# Editing a nanobody against a BolA family protein

The target was a BolA family transcriptional regulator from a Marinimicrobia bacterium.

Target sequence: MKTFEEILQKLKDHFIDGQVDLENTSSQHMGHNHSGMHLKATICYDGFKGKSTLDCHRMVHNVLKDEIGREIHAITIHTSHNE

Starting nanobody, numbered sequentially: EVQLVESGGGVVQPGGSLRLSCAASGFTDDFNDMYWYRQAAGIERELIAAIHDDGDIYYVDSVKGRFTISRDNSENTMYLQMNSLRAEDTGLYYCARLQLPRGGSEALFELIWGQGTLVTVSS

Here is the predicted structure of the unmutated complex.
């Protein structure tokens, strides 16, 4: 099981030279005792240029394929590129 | 409305076999990652198998070689063939699927769960 910091590092390692922000929104769920992490990822990456929004979201999902469904029970993904 | 319905659970002796089914309905997105989890009494749910939208398959080590996940996209149904069952396989088996709203600049990947189907392995 990866920690929040390990997930952030995995995203940074994949999206080299991109801007990667990860927010843990699980603080409201700690009292529920059964939830995995709820995350918000914002990624600005030049490799998204020319791709559909869906393809960009799939790229981010594929990086976290082993964590979504395990330690990540919900993740909101924002993707963008400069220019 | 989205719905997952598990079936096929029951009581079986060690070494036996069961086939679980998960029927999905109401999902309108194309992102069809589906999962089997199990929960023994007093333990957190654990992922045991996954079949991804691209067809990649994952198993946890404790079920490799004994369990087989599959999917029939024409029937929107996922299966788990469980062979060589052991007492430690006893638990409530849940189907889950990622839900992704189409369109917009933001994607929420969220697990949607079924009610579970009980598997009891006892001699």
């Amino acid at each position: 099981m990866k920690t929040f910091e390990e997930i952030l590092q995995k995203l940074k390692d994949h999206f080299i030279d991109g801007q990667v922000d990860l927010e843990n929104t699980s603080s409201q769920h700690m009292g529920h005792n059964h939830s995995g992490m709820h995350l918000k990822a914002t990624i600005c990456y030049d490799g998204f240029k020319g791709k559909s929004t869906l393809d960009c979201h799939r790229m981010v999902h594929n990086v976290l394929k082993d964590e979504i469904g395990r330690e990540i029970h919900a993740i909101t993904i924002h993707t963008s590129h400069n220019e | 409305e989205v719905q997952l319905v598990e079936s096929g659970g029951g009581v079986v002796q060690p070494g036996g076999s069961l086939r679980l089914s998960c029927a999905a309905s109401g999902f309108t997105d194309d992102f069809n990652d589906m999962y089997w989890y199990r929960q023994a009494a007093g333990i957190e749910r654990e992922l045991i198998a996954a079949i991804h939208d691209d067809g990649d398959i994952y198993y946890v080590d404790s079920v490799k070689g004994r369990f087989t996940i599959s999917r029939d996209n024409s029937e929107n149904t996922m299966y788990l063939q469980m062979n060589s069952l052991r007492a430690e396989d006893t638990g409530l088996y849940y189907c889950a699927r990622l839900q992704l709203p189409r369109g917009g600049s933001e994607a929420l990947f969220e697990l949607i769960w079924g009610q579970g189907t009980l598997v009891t392995v006892s001699s």

All structures and binding effects were computed from models rather than measured.

## CDR1 and the target helix

F31I was expected to improve binding. In the binder's CDR1, Phe31 had rested against the target's helical residues Arg58 and His61, whereas Ile31 touched only Arg58. The smaller, branched side chain may have fitted more easily, although the contacts did not explain the gain. This mutant became the reference, the design on which further edits were made and judged.

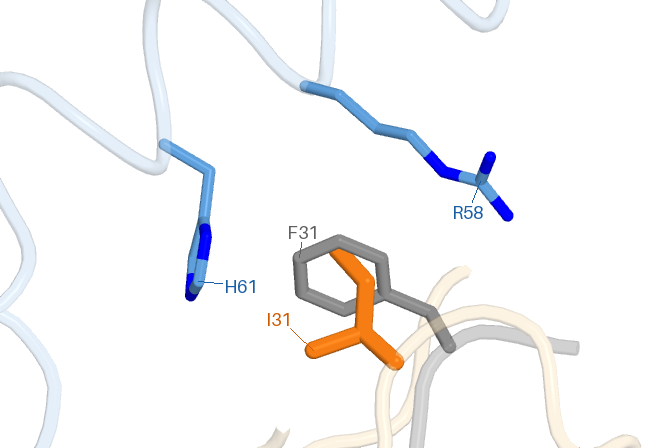
F31I beside target Arg58 and His61, with the old side chain gray, the new one orange and target residues blue. Here and below, any dashes link polar atoms that lie close in one sampled model; the discussion ignores those that don't recur across predictions.

For N32R/D33N, predicted binding was lower. Binder position 32 made no steady target contact in either form, and Asn33 kept Asp33's hydrogen bond to target His61, but binder Asp30 lost its backbone hydrogen bond to target Arg58. Both edits made CDR1 more positive, which may have been unfavorable near that arginine. Neither was kept.

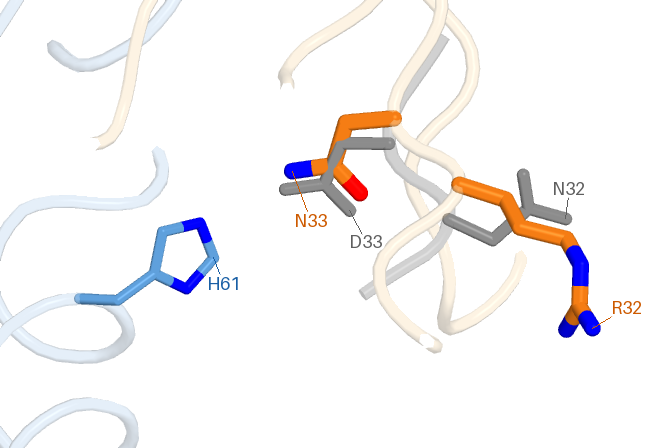
N32R/D33N with target His61.

## CDR1 and the CDR3 backbone pairing

With D30R/S105N, the modelled complex weakened. Binder Asp30 had formed a salt bridge and a backbone hydrogen bond with target Arg58; Arg30 instead brought a like charge close to it. In CDR3, Asn105 traded serine's hydrogen bond to target His78 for packing and added a backbone bond to target Thr79. Repulsion was a plausible cause, though the edits were not separated.

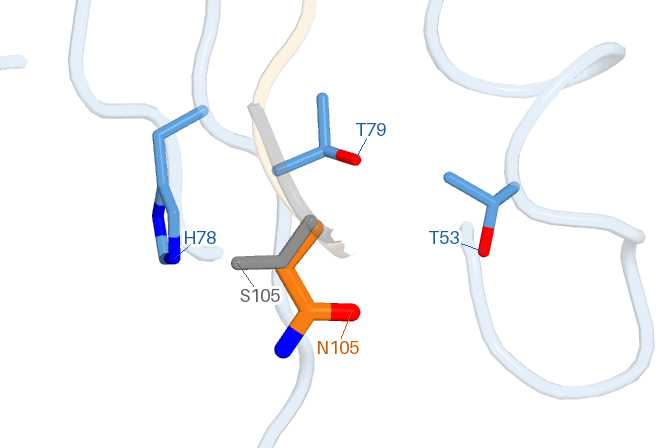
S105N among target Thr53, His78 and Thr79.

Predicted affinity for L111I was compromised. In CDR3, Leu111 had lain against the target's loop residues Gly69 and His73 and bonded backbone to backbone with the latter. Ile111 kept only the Gly69 contact, and binder Asp30 lost its backbone bond. Branching nearer the main chain may have disturbed the pairing with His73.

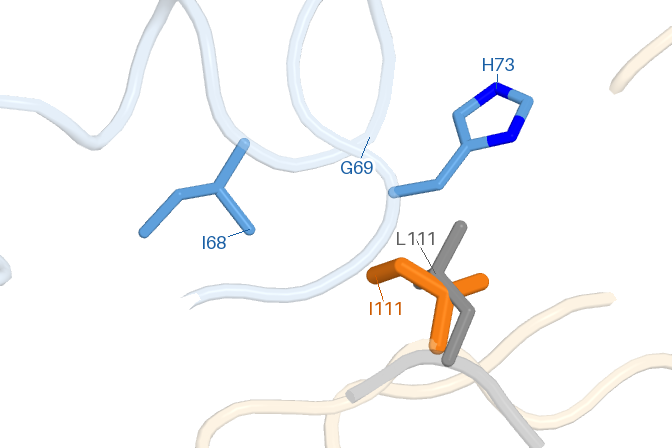
L111I beside target Ile68, Gly69 and His73.

Carrying D30A, the binder was predicted to bind worse than the reference. Ala30 only grazed target Arg58, making neither the salt bridge nor the backbone hydrogen bond. Losing both without a replacement was apparently costly even when no positive charge was introduced.

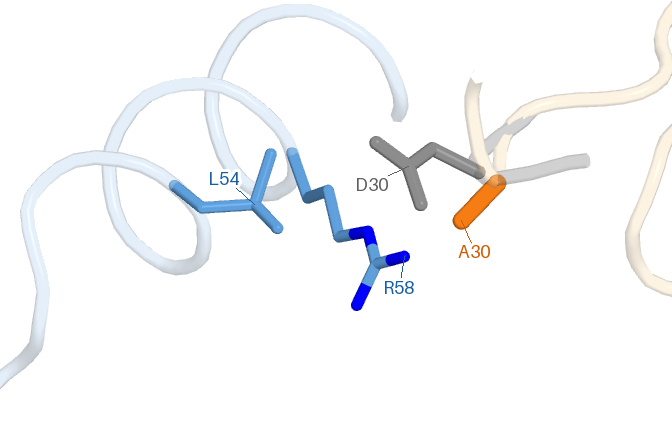
D30A near target Leu54 and Arg58.

D33R was expected to weaken binding greatly. Binder Asp33 had hydrogen-bonded to target His61, but the mutant could not be placed reliably, leaving its contacts unknown. A long, positive side chain was probably a poor substitute for a short hydrogen-bond acceptor.

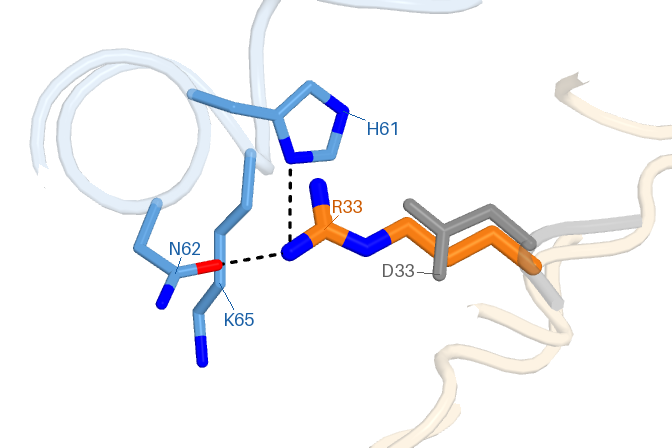
D33R with target His61, Asn62 and Lys65.

## CDR3 along the target strand

For F109S, computed binding was far lower. Binder Phe109 had bridged the target's helix, at His57 and His61, and its strand, at Ile75 and Ile77. Ser109 kept the backbone bond to Ile75 and hydrogen-bonded to His61, but the packing vanished, and binder Asp33, Tyr35 and Leu98 lost contacts too. A small polar group seemed unable to replace the buried surface of the ring.

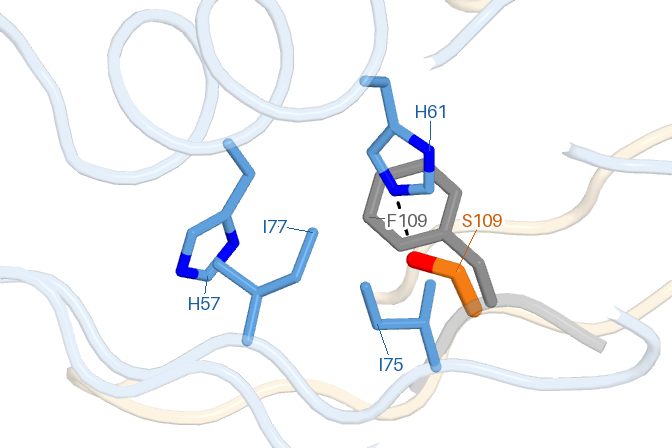
F109S among target His57, His61, Ile75 and Ile77.

Owing to A107G/E110D, the complex was predicted to weaken. Binder Gly107 preserved the backbone bond to target Ile77 but lost alanine's contact with target His57, while the shorter Asp110 no longer reached target Ala74 steadily. Binder Asp30, Tyr35 and Leu98 also lost contacts. Each edit removed just one carbon, and either could have loosened the fit.

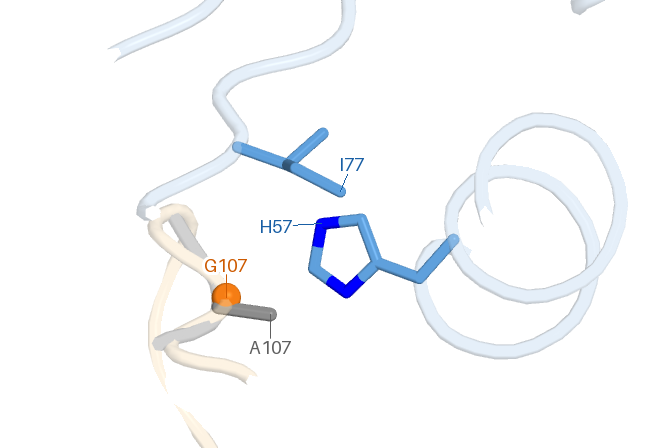
A107G beside target His57 and Ile77.

Modelled affinity for L111Y was severely compromised. Binder Leu111 had fitted against target Gly69 and His73, whereas the tyrosine mutant gave no trustworthy arrangement. Together with L111I, this suggested a site sensitive to both size and shape.

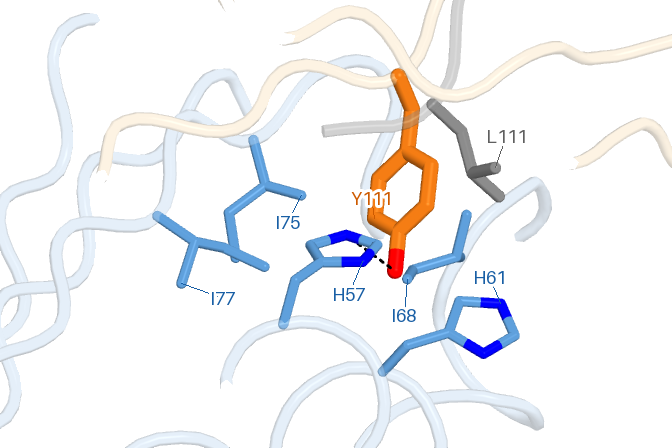
L111Y, with the old binder overlaid on the new pose, near target His57, His61, Ile68, Ile75 and Ile77.

Carrying G104T/A107L, the binder was predicted to bind far worse than the reference. Its Gly104 had brushed target Thr53 and His57, while Thr104 made no lasting contact. Leu107 retained alanine's contacts with target His57 and Ile77, yet binder Leu111 lost its hold on target Gly69 and His73. Added bulk at either position may have displaced the later part of CDR3.

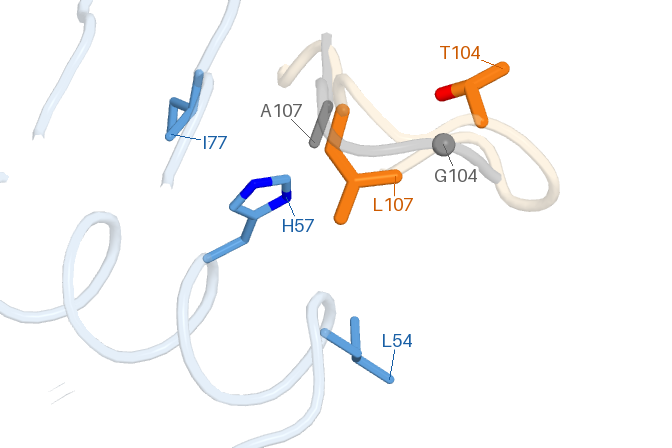
G104T/A107L with target Leu54, His57 and Ile77.

## The helix face and its neighboring strand

I31Y was expected to leave binding about as it was. Binder Tyr31 leaned on target His61 where Ile31 had touched Arg58. Framework Tyr37 gained a hydrogen bond to the backbone of target Arg70, while binder Asp30 lost its backbone bond. These changes may have balanced out, and Ile31 stayed in the reference.

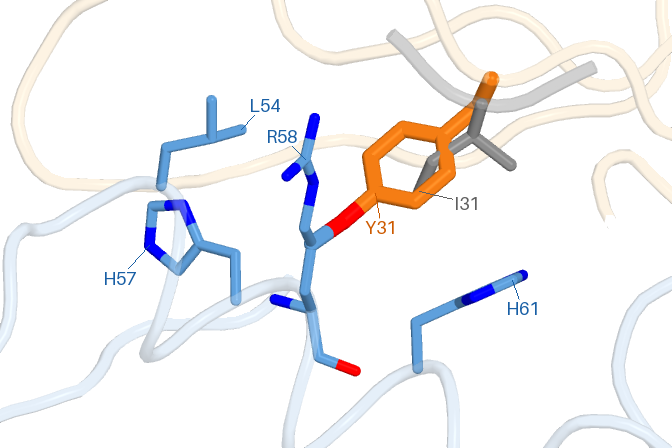
I31Y beside target Leu54, His57, Arg58 and His61.

For F109I/L111G, predicted binding was much lower. The edits removed the binder's ring between the target's helix and strand, along with its side chain against target Gly69 and His73. No dependable pose emerged, so lost hydrophobic packing was only a likely explanation.

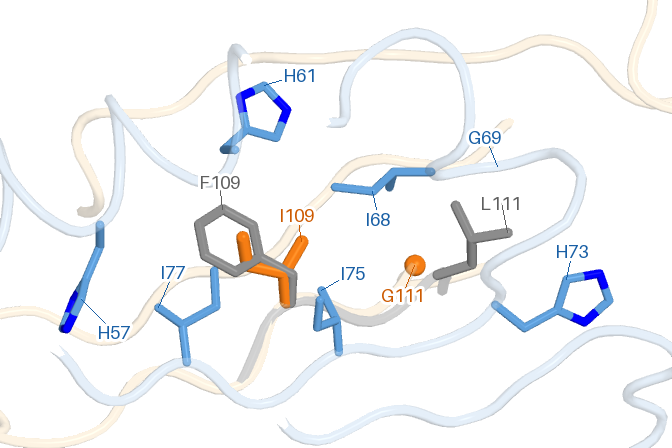
F109I/L111G with target His57, His61, Gly69, His73, Ile75 and Ile77.

Owing to E106R, the modelled complex weakened sharply. In CDR3, Arg106 still lay across the target's strand residues Thr76 and His78, but glutamate's salt bridge to target Lys40 was gone. Binder Asp30 and Ser105 also lost backbone bonds to the target helix. Because the residue's packing survived, charge reversal near the lysine was the likelier cause.

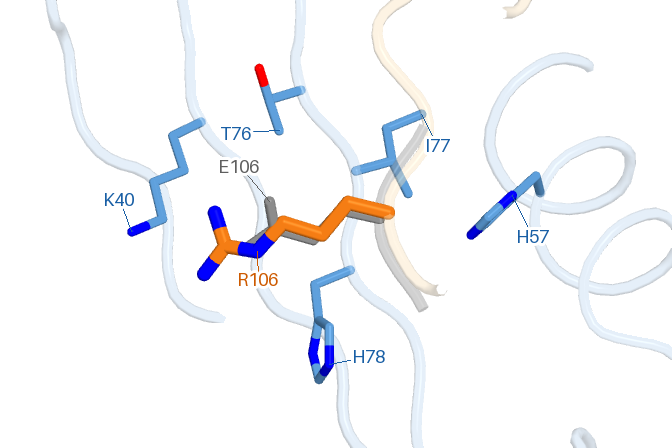
E106R among target Lys40, Thr76, Ile77 and His78.

Computed affinity for D33T was badly compromised. Binder Thr33 made no steady contact in place of the hydrogen bond to target His61, and binder Asp30 again lost its backbone bond. The earlier asparagine mutant had kept the His61 bond and suffered less, suggesting that an acceptor with suitable reach mattered here.

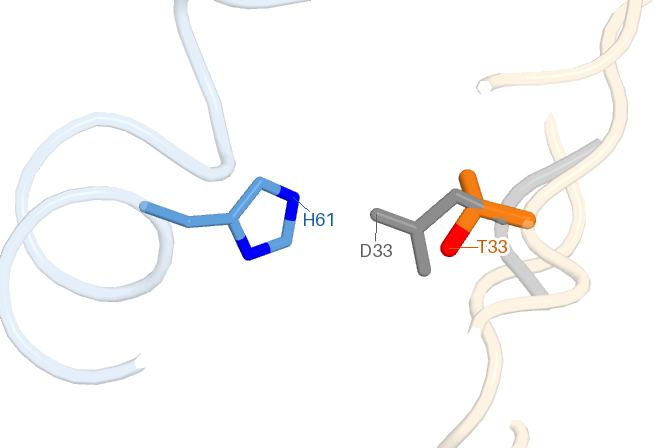
D33T near target His61.

## CDR2 and the target loop

Carrying H52W, the binder was expected to bind much worse than the reference. In CDR2, Trp52 pressed against target Lys65 as histidine had, but binder Leu111 lost its backbone bond to target His73. The larger ring may have shifted the nanobody; the local contacts did not account for so large a drop.

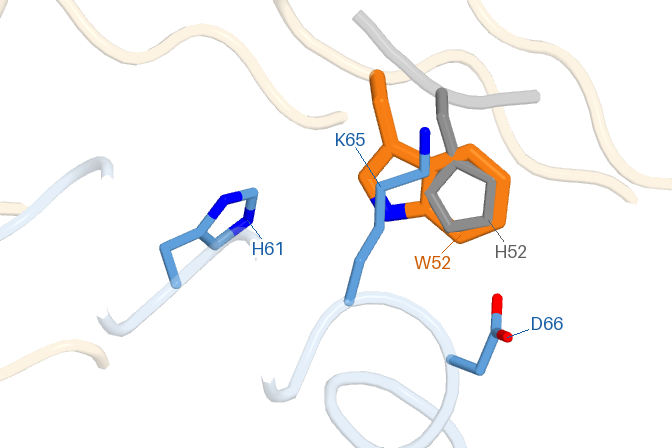
H52W beside target His61, Lys65 and Asp66.

## Around target His57

F109Y was expected to weaken binding. Binder Tyr109 kept the packing against target His61, Ile75 and Ile77 and the backbone bond to Ile75, but lost touch with target His57. The penalty was milder than with serine, suggesting that the ring was valuable and the added hydroxyl awkward to accommodate.

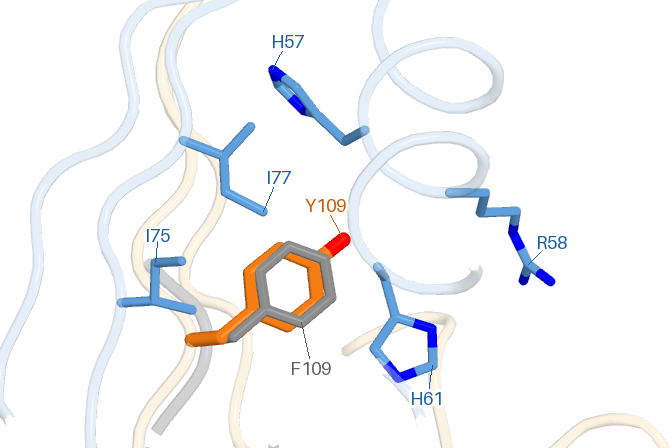
F109Y among target His57, His61, Ile75 and Ile77.

For D30P/L100Y, predicted binding was higher. Binder Pro30 gave up the salt bridge to target Arg58 but, unlike alanine, kept the backbone hydrogen bond and nestled against target Leu54. In CDR3, Leu100 had scarcely reached Leu54, whereas Tyr100 packed against both it and target His57 and hydrogen-bonded to the histidine. Binder Arg102 also came to rest on His57. Fuller coverage of the helix probably outweighed the lost charge pair, though neither edit was tested alone. Both were kept.

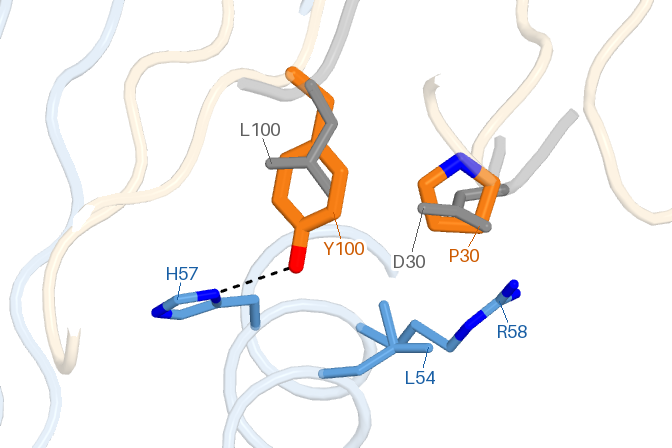
D30P/L100Y beside target Leu54, His57 and Arg58.

## The whole interface

The best design carried D30P/F31I/L100Y. It was predicted to bind far better than the starting nanobody, with moderate confidence in the modelled interface.

Final sequence: EVQLVESGGGVVQPGGSLRLSCAASGFTDPINDMYWYRQAAGIERELIAAIHDDGDIYYVDSVKGRFTISRDNSENTMYLQMNSLRAEDTGLYYCARLQYPRGGSEALFELIWGQGTLVTVSS

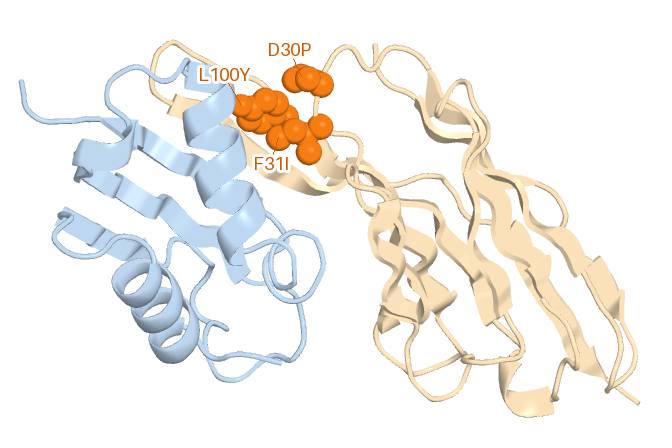
The final complex, with the target pale blue, the binder pale orange and side chains that differ from the start as orange spheres.

The predictions favored a CDR3 whose backbone paired with target His73, Ile75, Ile77 and Thr79, supported by closely fitting side chains. On the binder, that meant a nonpolar aromatic ring at 109, leucine at 111 and an acidic residue at 106, near target Lys40. Alanine at 107 also appeared suitable, though it was changed only alongside other edits.

Against the target helix, they favored aspartate at binder position 33 to hydrogen-bond with target His61, and isoleucine or tyrosine at 31. The binder pair Pro30 and Tyr100 covered target Leu54 and His57, indicating that a salt bridge at 30 was dispensable when other contacts replaced it.

The predictions argued against turning the binder's interface acids into arginine, trimming side chains that supplied packing, and placing large rings at 52 or 111. Added bulk accompanied a gain where the binder had only skimmed the target, as at 100, and the new side chain could both pack and hydrogen-bond.